Target, an acyl carrier protein from Streptomyces: MSDAVLAVLIDTLVTRFDTPPGSADAHTSLGETAVDSLALVELGLILEERLGTPVPEGVLHPEQTLREAAQALAALHSSGPAPVSAPPAFS

Starting design, a 66-residue minibinder: SNNETPEERAERKIKRLANGGREEIAEIEANAGEMGGEEVERKIKRVFQRFRRLVREIWREARAQQ

The site on the target combines hydrophobic residues (L38, A39, V41, L45), acidic residues (D36, E42, E48, E49, E57), S37 and the backbone of V55. D36, V55 and E57 lie in loops and the rest in helices. These names always refer to the target, and every swap is in the binder.

At the start, the binder's first helix lays L17 on the hydrophobic patch, while R12 and R16 form salt bridges with E48. Its second helix brings R50 and L54 against E42. All structures and effects on binding here are computed predictions, plausible but not measured. Each trial alters the template, meaning the best design so far.

## Trial 1

Problem: L17, on the first helix, rests against target L38, V41, E42 and L45. Is the L17V variant predicted to lose affinity?

Solution: Yes, predicted affinity is lost, and L17 stays. Valine reaches only V41, and binder R16 loses its salt bridge to E57. The shorter side chain probably cannot span the hydrophobic patch.

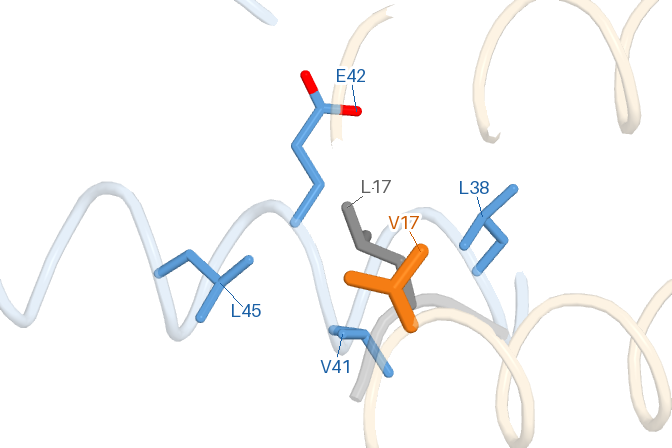
L17V beside target L38, V41, E42 and L45, with the old side chain gray, the new one orange and target residues blue. The close-ups each come from a single predicted structure, whose polar contacts are dashed; only those that persist from model to model count as bonds in the text.

## Trial 2

Problem: E24, on the first helix, lies against target D36 and hydrogen bonds to the S37 backbone. V47, on the second, grazes L38. How does E24Q/V47T bind compared with the template?

Solution: It is predicted to bind more tightly and becomes the template. Q24 keeps both contacts without putting a negative charge beside D36, and T47 still grazes L38. Relief of that repulsion is the likely gain, though neither swap is tested alone.

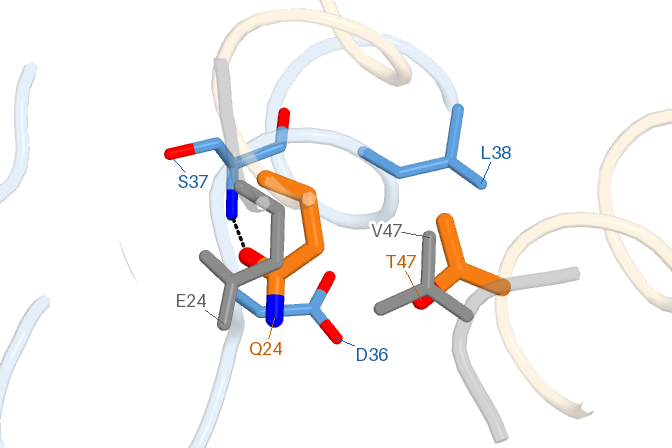
E24Q/V47T with target D36, S37 and L38.

## Trial 3

Problem: On the first helix, R16 forms a salt bridge with target E48, hydrogen bonds to the V55 backbone and leans on E57, while G21 brushes L38. Can R16M/G21A out-bind the template?

Solution: No, it falls far short in the prediction and is dropped. The binder docks differently, with A21 against L38 and M16 lacking a lasting partner. Lost polar contacts, added bulk at position 21, or both could be responsible.

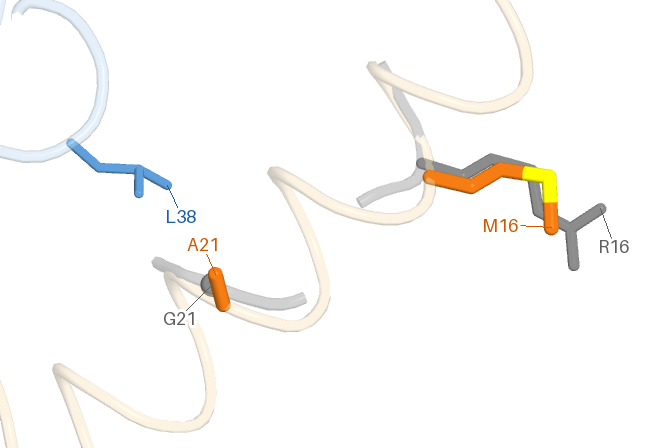
R16M/G21A near target L38, with the template overlaid on the variant's pose.

## Trial 4

Problem: On the second helix, R50 forms salt bridges with target D36 and E42 and rests on L38 and A39. E61 sits near the similarly charged E49. Does R50M/E61N reduce binding?

Solution: Yes, it greatly reduces predicted binding, and the template stands. The variant cannot be placed reliably on the target. Losing the arginine's salt bridges probably outweighs any relief of repulsion near E49.

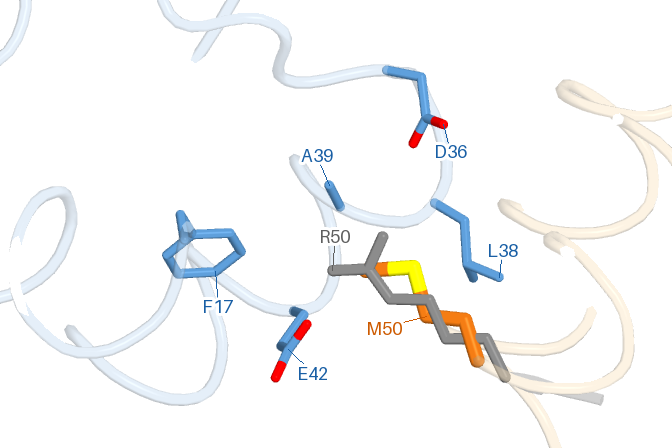
R50M with target F17, D36, L38, A39 and E42.

## Trial 5

Problem: R50T alone replaces the same arginine, which links target D36 and E42 while covering L38 and A39. Does this variant lose affinity?

Solution: Yes, predicted affinity falls sharply, so R50 stays. Again no dependable pose emerges. Position 50 matters in its own right, presumably because arginine offers both reach and positive charge, and threonine offers neither.

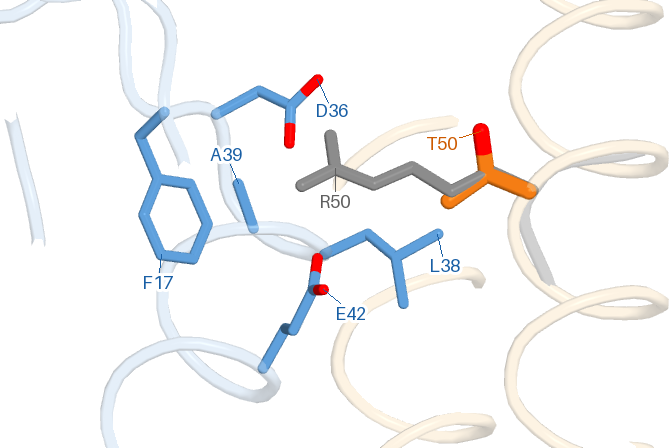
R50T overlaid on the template's pose, with target F17, D36, L38, A39 and E42.

## Trial 6

Problem: E27, on the first helix, hydrogen bonds to target S37. On the second, F51 skims L38 and E61 lies near E49. How does E27R/F51L/E61M bind compared with the template?

Solution: It is predicted to bind far more weakly and is set aside. R27 keeps the hydrogen bond, L51 settles against L38 and M61 makes no regular contact. These contacts do not explain the loss.

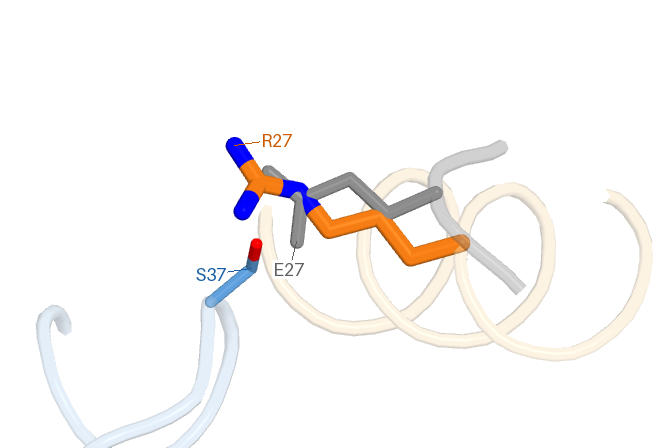
E27R with target S37.

## Trial 7

Problem: N2, in a loop at the binder's N-terminus, has no consistent contact with the target. Can the N2P variant out-bind the template?

Solution: Yes, it is predicted to, and it becomes the template. P2 has no consistent contact either, so the interface offers no explanation. Proline might stiffen the end of the chain, but that is a guess.

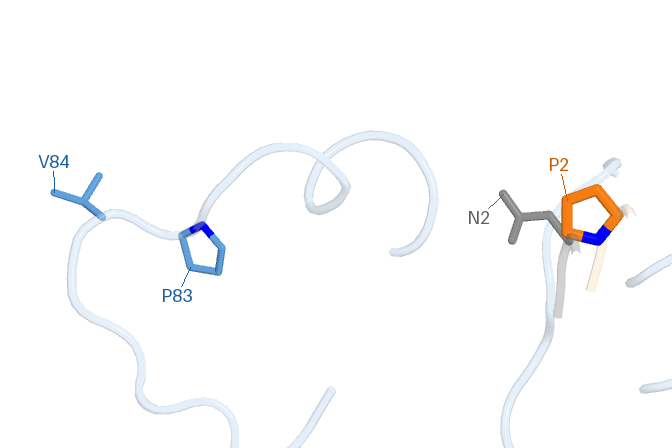
N2P with target P83 and V84.

## Trial 8

Problem: Binder R16 now lies against target L45, pairs with E48 and hydrogen bonds to the V55 backbone. Does R16M alone reduce binding?

Solution: Yes, predicted binding drops steeply, and the template is unchanged. The binder takes a different pose in which M16 has no stable contact. With its present neighbors, the arginine seems to supply polar contacts that hold this part of the first helix in place.

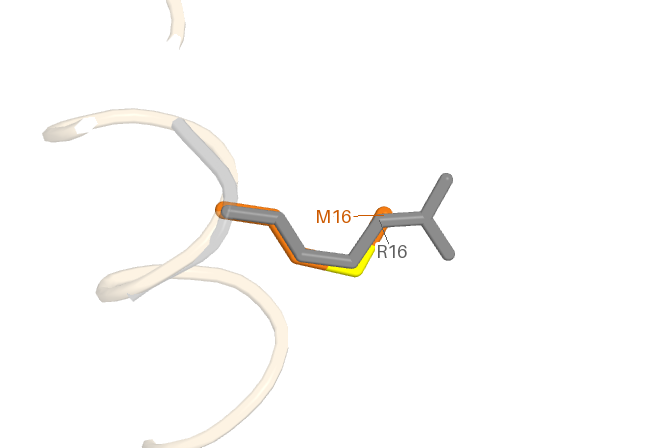
R16M, with the template overlaid on the variant's pose and no target residue near enough to draw.

## Trial 9

Problem: On the first helix, K13 rests on target L45 and forms a salt bridge with E49, while G21 brushes L38. Does K13Y/G21A lose affinity?

Solution: Yes, a large loss is predicted, and the pair is dropped. There is no trustworthy pose from which to read contacts. Alanine may crowd the approach to L38, but this trial cannot separate the two swaps.

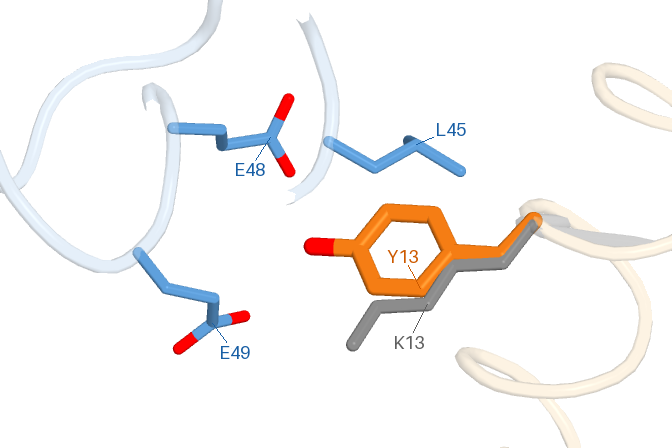
K13Y overlaid on the template's pose, with target L45, E48 and E49.

## Trial 10

Problem: Binder R16 contacts target L45, E48 and V55, and G21 grazes L38. R46, on the second helix, has no regular target partner. How does R16M/G21A/R46N bind compared with the template?

Solution: Its modelled binding is far weaker, and the template stands. The binder reorients, with A21 on L38 and neither M16 nor N46 steadily engaged. This resembles trial 3, suggesting that R46N does not make up for the other two swaps.

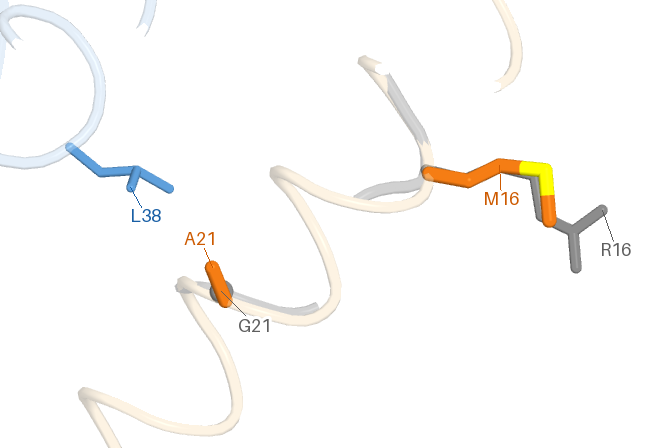
R16M/G21A near target L38, with the template overlaid on the variant's pose.

## Trial 11

Problem: Binder G21 has no side chain and only just meets target L38. Can the G21R variant out-bind the template?

Solution: No, it is predicted to fall far short, so G21 stays. Arginine still only grazes L38, the pose shifts, and binder L17 loses contact with E42. Even against an acidic target, room for a close approach appears to matter more here than positive charge.

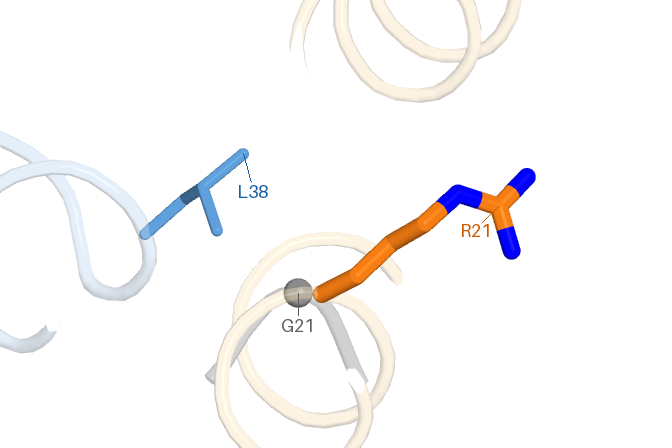
G21R with target L38.

## Trial 12

Problem: Binder K13 lies on target L45 and pairs with E49. Does K13Y alone reduce binding?

Solution: No, predicted binding holds about level, and the template is kept. Tyrosine stays on L45 and hydrogen bonds to E49. Target D36 also gains a hydrogen bond from binder Q24 and a salt bridge from R50. These contacts may offset the lost charge, and the tie points to G21A, alone or in combination, as the trouble in trial 9.

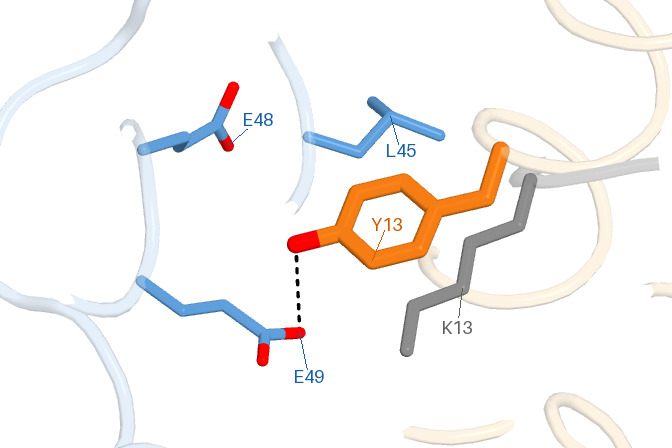
K13Y with target L45, E48 and E49.

## Trial 13

Problem: Binder K13 and R16 both rest on target L45. K13 pairs with E49, R16 holds E48 and the V55 backbone, and R46 has no regular partner. Does K13Y/R16M/R46N lose affinity?

Solution: No, it gains predicted affinity, and all three swaps enter the template. Y13 and M16 both cover L45, and Y13 now lies against E48 and hydrogen bonds to it. Binder R50 gains a salt bridge with D36 and loses one with E42, while binder E23 comes near the like charge of E57.

Tyrosine may take over the arginine's hold on E48, letting methionine serve as a hydrophobic contact. That would explain why R16M fares badly in the variants lacking Y13. The contribution of R46N is not isolated.

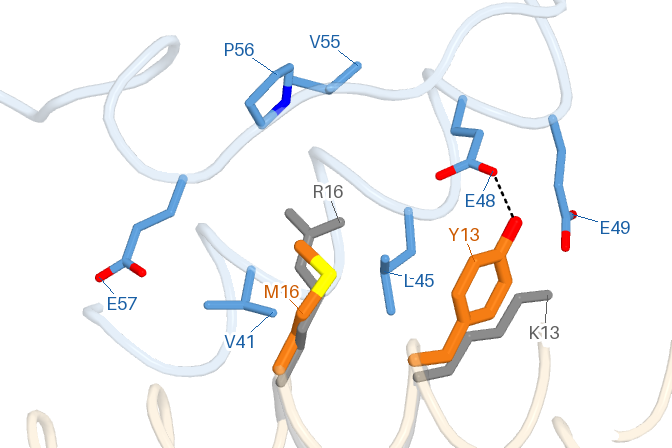
K13Y/R16M with target V41, L45, E48, E49, V55, P56 and E57.

## Trial 14

Problem: On the first helix, G20 lightly touches target S37, L38 and V41. Q24 rests on D36 and hydrogen bonds to it and to the S37 backbone. How does G20F/Q24Y bind compared with the template?

Solution: It is predicted to bind far more weakly and is dropped. No reliable pose is found. A ring at position 20 probably collides with the target, and tyrosine may not reproduce the glutamine's hydrogen bonds.

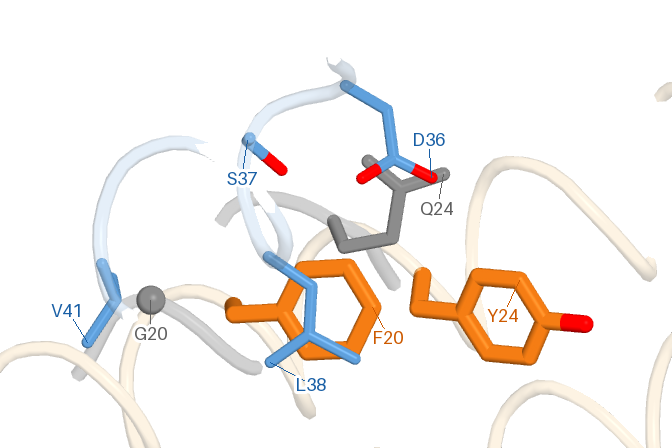
G20F/Q24Y with target D36, S37, L38 and V41.

## Trial 15

Problem: Binder G20 skims target S37, L38 and V41. On the second helix, R50 pairs with D36 and covers L38, and L54 leans on E42. Can G20W/R50K/L54H out-bind the template?

Solution: No, its computed binding falls far short, and the template stands. The binder sits differently, and none of the new residues keeps hold of the target. Tryptophan's bulk is a plausible cause, though the other swaps also disturb interface positions.

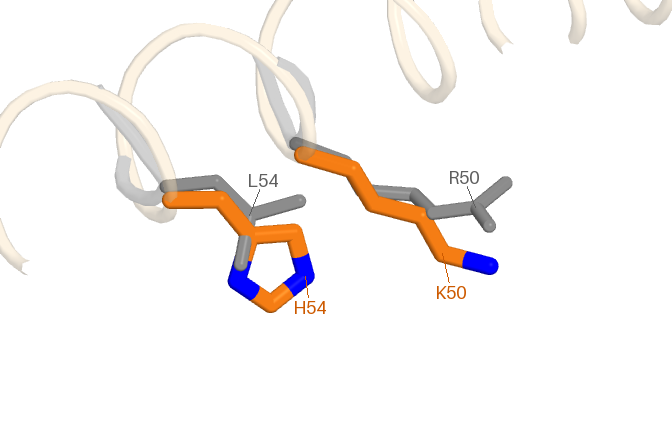
R50K/L54H, with the template overlaid on the variant's pose and no target residue near enough to draw.

## Trial 16

Problem: Binder Y13 covers target L45 and E48 and hydrogen bonds to the latter. L54 rests on E42, and E61 now lacks a regular partner. Does Y13I/L54Y/E61H reduce binding?

Solution: Yes, it greatly reduces predicted binding and is set aside. I13 keeps only L45, Y54 rests on E42 and H61 stays unengaged. Binder R12 also loses its salt bridge to E48. Letting go of E48 is a likely cause, although no swap is isolated.

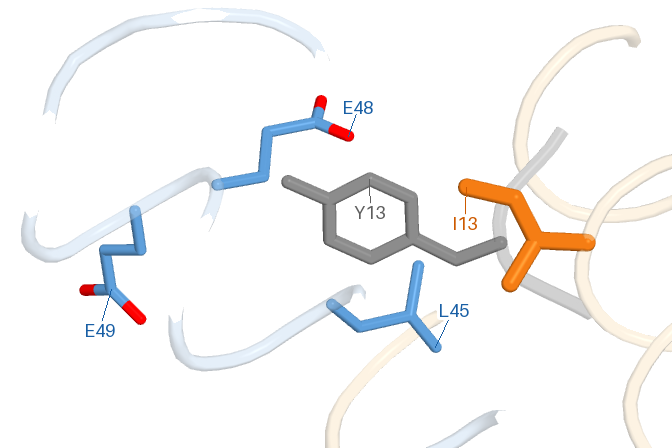
Y13I with target L45, E48 and E49.

## Trial 17

Problem: R9, on the first helix, grazes target E48. On the second, L54 rests on E42 and E61 has no lasting contact. Does R9V/L54A/E61R lose affinity?

Solution: Yes, predicted affinity is lost, and the template is kept. V9 has no regular partner, A54 hardly reaches E42, and binder L17 loses contact with L38. R61 forms a salt bridge with E49 but also approaches the target's own R16. Thinner packing and that repulsion may outweigh the new bridge.

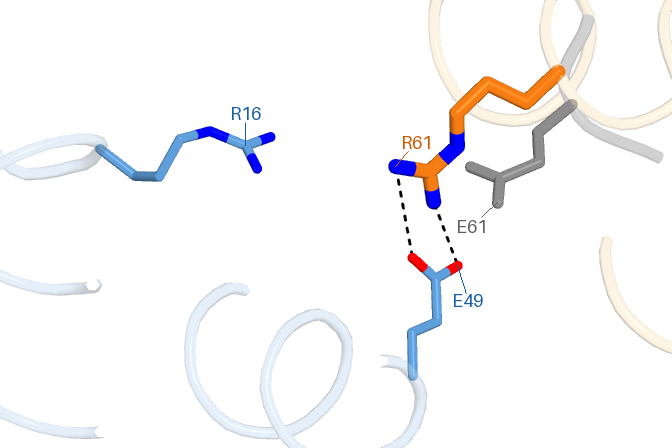
E61R with target R16 and E49.

## Trial 18

Problem: On the first helix, Y13 holds target L45 and E48, G20 skims S37, L38 and V41, and E23 sits near the like charge of E57. How does Y13I/G20A/E23D bind compared with the template?

Solution: It is predicted to bind far more weakly and is dropped. I13 keeps only L45, A20 presses on S37 and L38, and D23 grazes S37. In the binder, M16 moves from L45 to V41 and E57, and Q24 gains a hydrogen bond to the L38 backbone, but R12 loses E48 and L17 loses E42. The lost hold on E48 echoes trial 16, and alanine may also nudge the helix out of place.

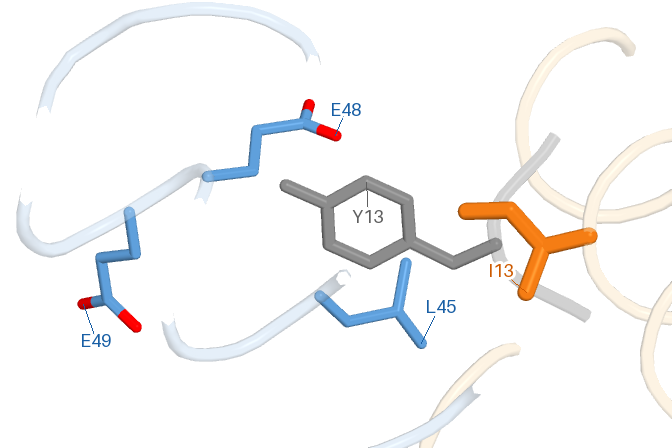
Y13I with target L45, E48 and E49.

## What this target wants

The best design comes from trial 13, carries N2P/K13Y/R16M/E24Q/R46N/V47T, and is predicted to bind far better than the start, with a confidently modelled interface.

Final design: SPNETPEERAERYIKMLANGGREQIAEIEANAGEMGGEEVERKIKNTFQRFRRLVREIWREARAQQ

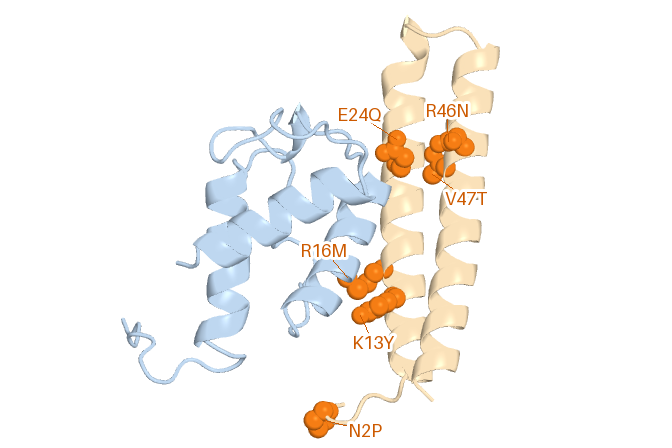
The whole final complex, with the target pale blue, the binder pale orange and side chains that differ from the start as orange spheres.

The predictions favor a hydrophobic center with polar anchors on either side. At the center, binder L17 spans target L38, V41, E42 and L45, with L54 also against E42. On one side, R12 and Y13 hold target E48 while Y13 and M16 cover L45. Methionine at position 16 is favored only together with Y13 and N46, and arginine does better in the other settings tried. On the other side, target D36 appears to suit a long, positive R50 and a neutral, hydrogen-bonding Q24. Proline at position 2 helps for reasons the contacts do not reveal.

The predictions disfavor shortening L17, replacing R50 or giving up the hold on E48, and they suggest keeping negative charge away from D36. They also favor glycine at positions 20 and 21, where the first helix passes close to the target: every variant with a side chain there fares far worse, although only G21R is tested alone.